Biochemist: The target is a partial sequence of replication initiator protein A from Bacillota: MNDTYNNSTNHNHSNHTNHQQTEFNNDALKFQVLEELPQQLQDYLNKFEIREIRIIKSVLLKGKKSFNNAHDTYYRLEDVEFEIVSVLKRFKAMLLQKNETIEAMQGYLMQSIKAELEEIHALNMRRQNMKQHNIFNQ

The starting binder is a nanobody, numbered sequentially along its chain: QLQLVESGGGLVQAGGSMRLSCAASGSISFPLAGWHRQAPGKQRELVAAINGGRTDYDDSVKGRFTISRDNTKNTVYLQMNSLKVEDTAVYYCARKDNPYIPDGYWGQGTQVTVSS

Structural biologist: The structures, and every verdict on whether a change helps, harms or preserves binding, are computed rather than measured.

Biochemist: Y100N in the binder: good idea or bad idea?

Structural biologist: Bad idea; predicted binding drops sharply. In CDR3, Y100 lies against the target's Y75, D79 and N124, with a hydrogen bond to D79 and a backbone hydrogen bond to H121. The variant cannot be placed reliably, probably because asparagine lacks the ring's surface and reach.

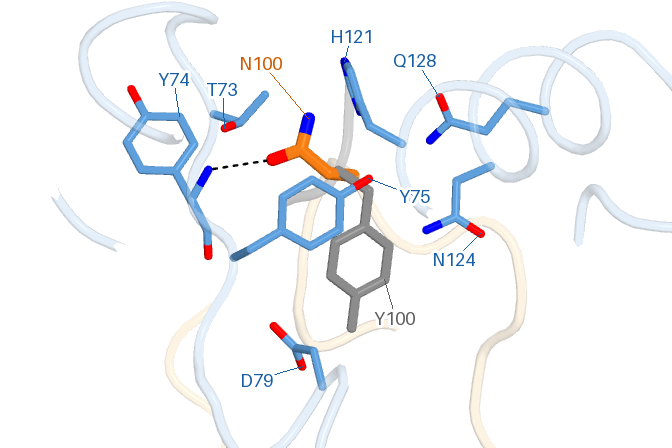
Y100N, with the old side chain gray, the new one orange and target residues, including Y75, D79, H121 and N124, blue. Throughout, dashed lines are the polar contacts of just the one model drawn; the description keeps to bonds found in a majority of the models.

Biochemist: What is the impact of P102Y on binding strength?

Structural biologist: It is predicted to decrease greatly. P102, also in CDR3, rests against the target's M125, while the tyrosine variant has no dependable binding mode. Proline restricts the backbone, so it may help shape the loop.

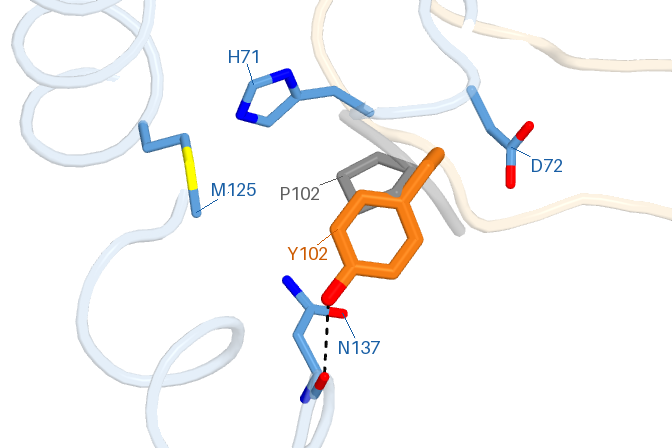
P102Y near the target's H71, D72 and M125.

Biochemist: Does the variant with K96W and P99Q hold the target more tightly?

Structural biologist: Seemingly not; its modelled grip loosens drastically. Both original CDR3 residues touch the target's Y74. K96 also hydrogen-bonds to the target backbone at D72, and P99 bonds to Y74 backbone to backbone. No convincing complex emerges, and this trial cannot separate the two changes.

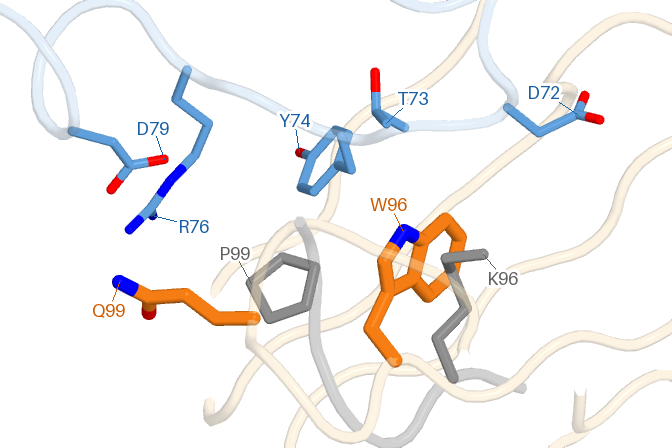
K96W and P99Q beside the target's D72, T73 and Y74.

Biochemist: How would you describe the impact of G34Q with D58N?

Structural biologist: Strongly negative, the predictions say. G34 in CDR1 grazes the target's Y74, and D58 in CDR2 forms a salt bridge with the target's K65. The variant's placement is uncertain. Crowding by glutamine, loss of the charge, or both could be responsible.

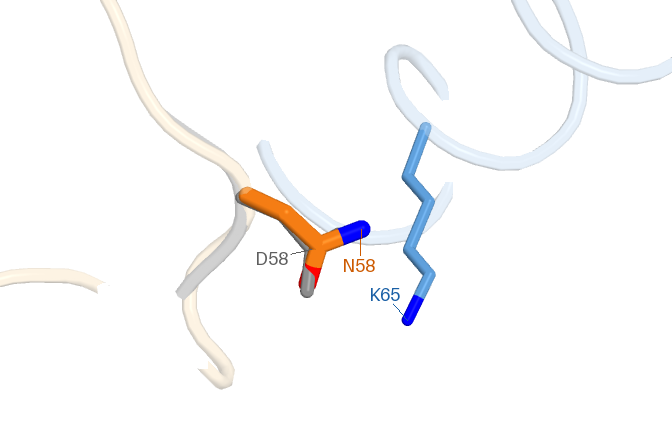
D58N beside the target's K65, with the variant laid onto the parent's pose.

Biochemist: Is K96I alone a good idea?

Structural biologist: A bad one; computed binding falls steeply, leaving no trustworthy pose. Isoleucine offers hydrocarbon surface but no amine to bond with the target's D72 backbone. Tryptophan lacks that amine too, so lysine's long reach and charged tip may be what matters.

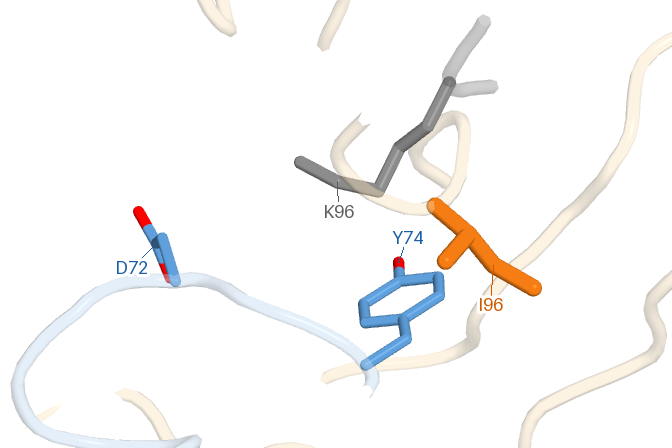
K96I near the target's D72 and Y74, with the variant laid onto the parent's pose.

Biochemist: What do D56N and D58N together do to binding strength?

Structural biologist: They greatly reduce it in the prediction. These CDR2 aspartates pair with K64 and K65, respectively, on a target helix, and the variant finds no clear fit. Asparagine is similar in size but neutral, which suggests that charge matters at one or both positions.

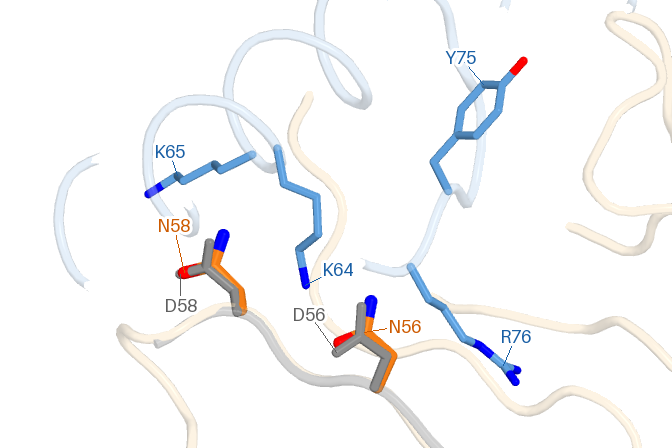
D56N and D58N near the target's K64, K65 and R76, with the variant laid onto the parent's pose.

Biochemist: Does the A94W variant hold on more tightly?

Structural biologist: Seemingly not; its predicted grip is far looser. A94, at the base of CDR3, only brushes the target's Y74. With tryptophan the arrangement becomes uncertain, perhaps because the large ring takes up room that Y74 needs.

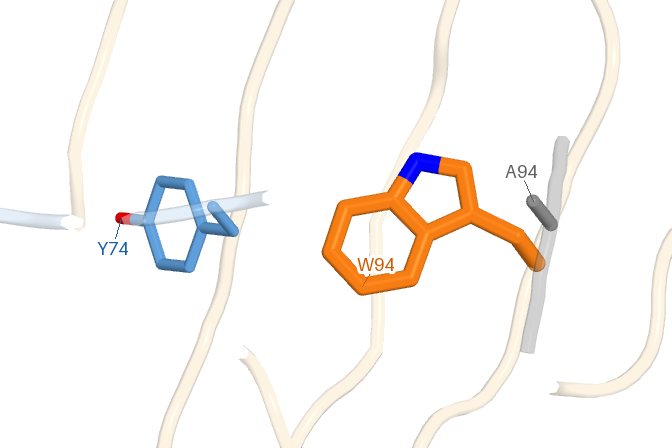
A94W beside the target's Y74.

Biochemist: How would you describe the effect of Y100S?

Structural biologist: Very negative, by the computed result, and no reliable complex forms. Serine keeps a hydroxyl, but is probably too short to reach the target's D79 as tyrosine does, and it has no ring to lay against the target's Y75.

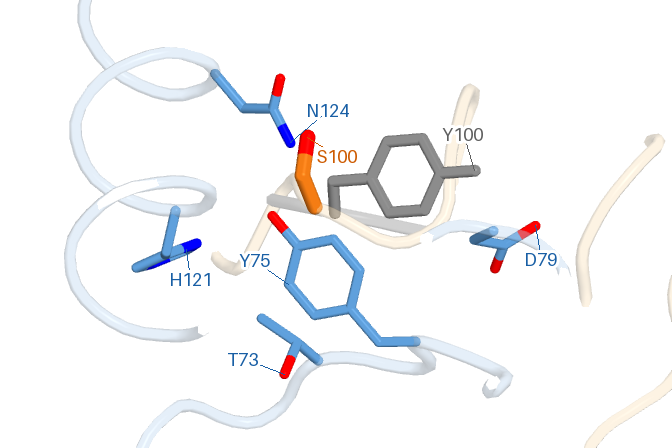
Y100S among the target's Y75, D79, H121 and N124.

Biochemist: D58Q: good or bad for binding?

Structural biologist: Bad; expected affinity drops a long way, and the binder has no settled position. Neutral glutamine cannot reproduce the salt bridge to the target's K65. Its extra length may contribute, but lost charge would also fit both trials containing D58N.

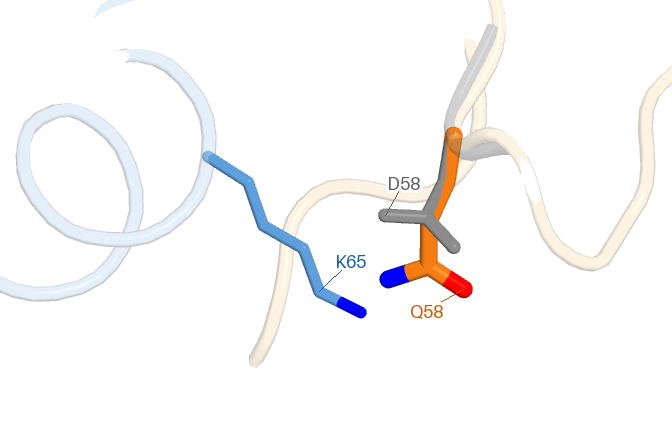
D58Q beside the target's K65, with the variant laid onto the parent's pose.

Biochemist: What impact does I101S have?

Structural biologist: Predicted binding strength is essentially unaffected. I101 in CDR3 leans on the target's M125 and Q128, whereas serine just skims the target's D72 and T73. That nonpolar contact appears dispensable. With no gain, the starting design remains the parent sequence.

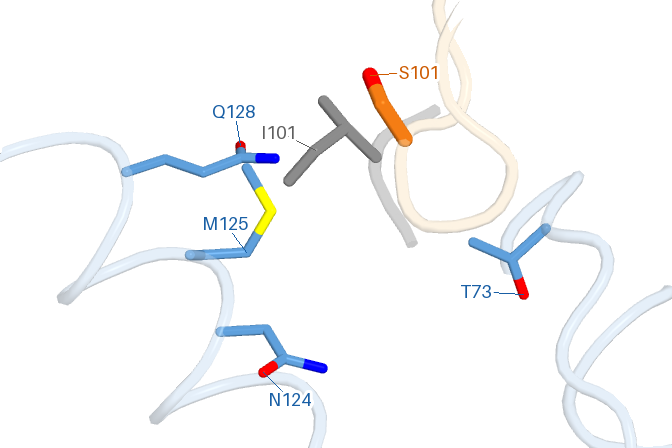
I101S near the target's T73, M125 and Q128.

Biochemist: Does the variant with P31E and G53D grip more tightly?

Structural biologist: Seemingly yes; predicted binding improves, and it becomes the parent sequence. Neither position 31 in CDR1 nor 53 in CDR2 touches the target consistently, before or after. The contacts therefore don't explain the gain, and neither change can be credited alone.

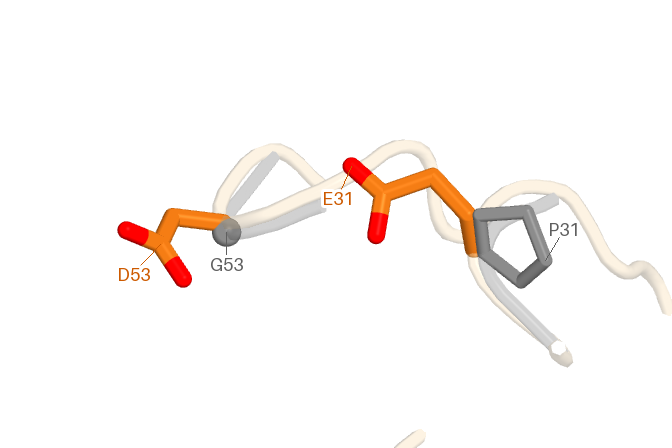
P31E and G53D, with no target residue close enough to draw.

Biochemist: How would you describe the impact of I101V with P102L?

Structural biologist: Heavily negative, as modelled. Valine only grazes the target's H121 and M125, and leucine loses proline's contact with M125. Their neighbours suffer too: the binder's P99 stops resting against the target's Y74, and Y100 loses its hydrogen bond to the target's D79. Since position 101 tolerates serine, I suspect the loss of proline, though this trial doesn't isolate it.

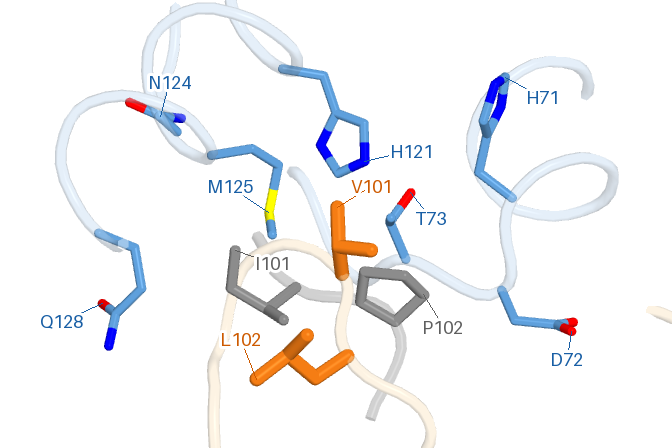
I101V and P102L near the target's H121, M125 and Q128.

Biochemist: Is P99W a good idea or a bad one?

Structural biologist: Bad; predicted binding drops. Tryptophan keeps proline's backbone bond and contact with the target's Y74, and also reaches Y75 and D79. But the binder's Y100 loses its contact with D79 and its hydrogen bonds to the target's D79 and H121. The new ring seems to gain its surface at the expense of a more valuable neighbour.

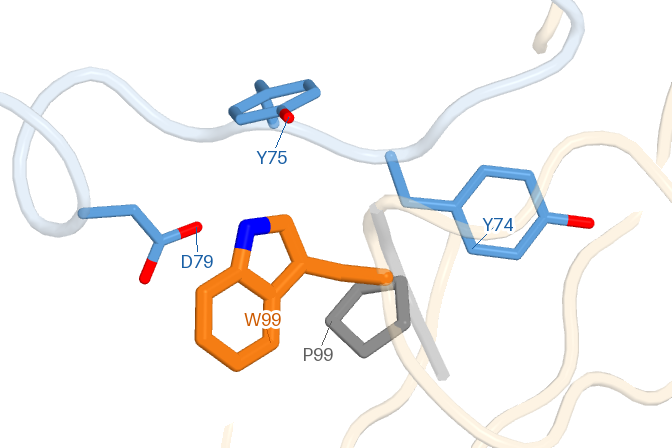
P99W beside the target's Y74, Y75 and D79.

Biochemist: What does P102V do to binding strength?

Structural biologist: The computed strength decreases. Valine trades contact with the target's M125 for a faint touch on H71 and D72. The binder's I101 also leaves M125, and Y100 loses its hold on the target's D79. With tyrosine and leucine variants faring poorly too, proline plausibly keeps this stretch of CDR3 in position.

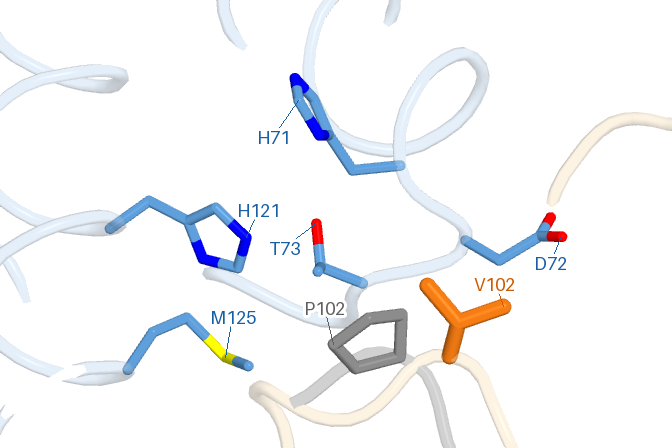
P102V near the target's H71, D72 and M125.

Biochemist: Does the Y100T variant hold the target more firmly?

Structural biologist: Seemingly not; its modelled hold is much weaker, with no credible pose. Like serine, threonine carries its hydroxyl close to the backbone, and probably cannot span the target's Y75, D79 and N124 as tyrosine does.

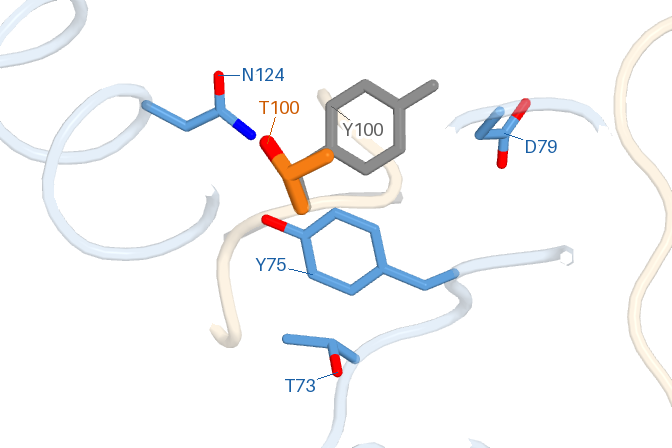
Y100T among the target's Y75, D79 and N124.

Biochemist: How would you describe the impact of N51H?

Structural biologist: Positive, according to the prediction, so it joins P31E and G53D in the parent sequence. Neither asparagine nor histidine at this CDR2 position makes a lasting contact with the target, which leaves the benefit unexplained.

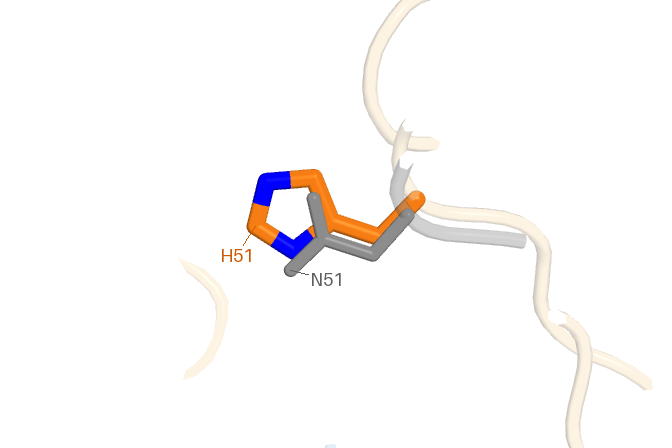
N51H, with no target residue near enough to show.

Biochemist: Y100R: good idea or bad idea?

Structural biologist: Bad idea; predicted affinity falls sharply. Arginine still lies against the target's Y75 and N124, and even hydrogen-bonds to N124. But it loses the bond to H121 and, despite its opposite charge, does not engage D79. Length alone apparently cannot replace a flat ring tipped with a hydroxyl.

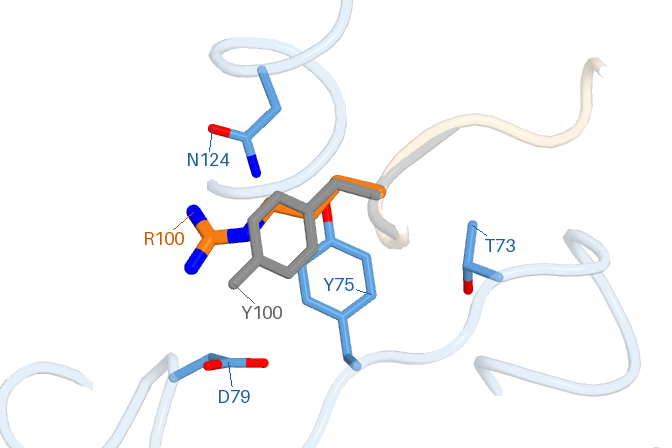
Y100R among the target's Y75, D79 and N124.

Biochemist: What is the impact of L32V on binding strength?

Structural biologist: It is predicted to increase, and the change is kept. Valine in CDR1 sits against the target's Y74 as leucine does, while the binder's P99 loses its packing there but retains the backbone bond. The shorter side chain may fit more comfortably, though no new contact accounts for the gain.

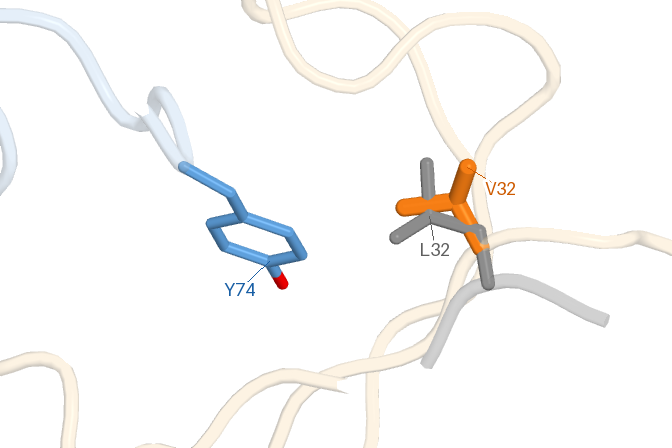
L32V beside the target's Y74.

Biochemist: Which design is best overall?

Structural biologist: The one carrying P31E, L32V, N51H and G53D, predicted to bind far better than the start: QLQLVESGGGLVQAGGSMRLSCAASGSISFEVAGWHRQAPGKQRELVAAIHGDRTDYDDSVKGRFTISRDNTKNTVYLQMNSLKVEDTAVYYCARKDNPYIPDGYWGQGTQVTVSS

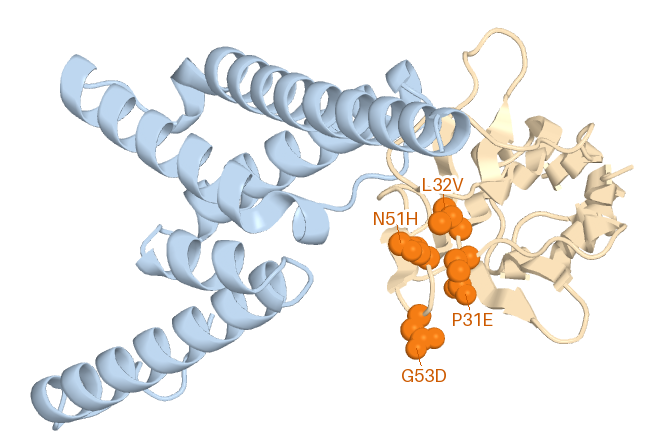
The final complex, with the target pale blue, the binder pale orange and the side chains that differ from the start as orange spheres.

Biochemist: So what does this target want from a binder?

Structural biologist: The predictions favor a snug surround for the target's Y74, supplied by the binder's V32, H36, L46, A49 and K96, with hydrogen bonds from H36 and the P99 backbone. In CDR3 they favor lysine at 96 for the target's D72 backbone, tyrosine at 100 for its Y75, D79 and N124, and prolines at 99 and 102, which probably position that tyrosine. Position 101 is more forgiving.

They also favor acidic side chains facing the target's K64 and K65, most clearly at binder position 58. The framework's R44, E45 and K62 form salt bridges with the target's D72, K65 and E36, respectively, though their importance is untested. Away from direct contact, the binder's H51 and the pair E31 and D53 are favored for reasons that remain unclear.

The predictions argue against neutralizing D58, putting bulk at 94, or replacing K96, Y100 or either of those prolines. Even a change that adds contacts can lower expected affinity when it disturbs Y100.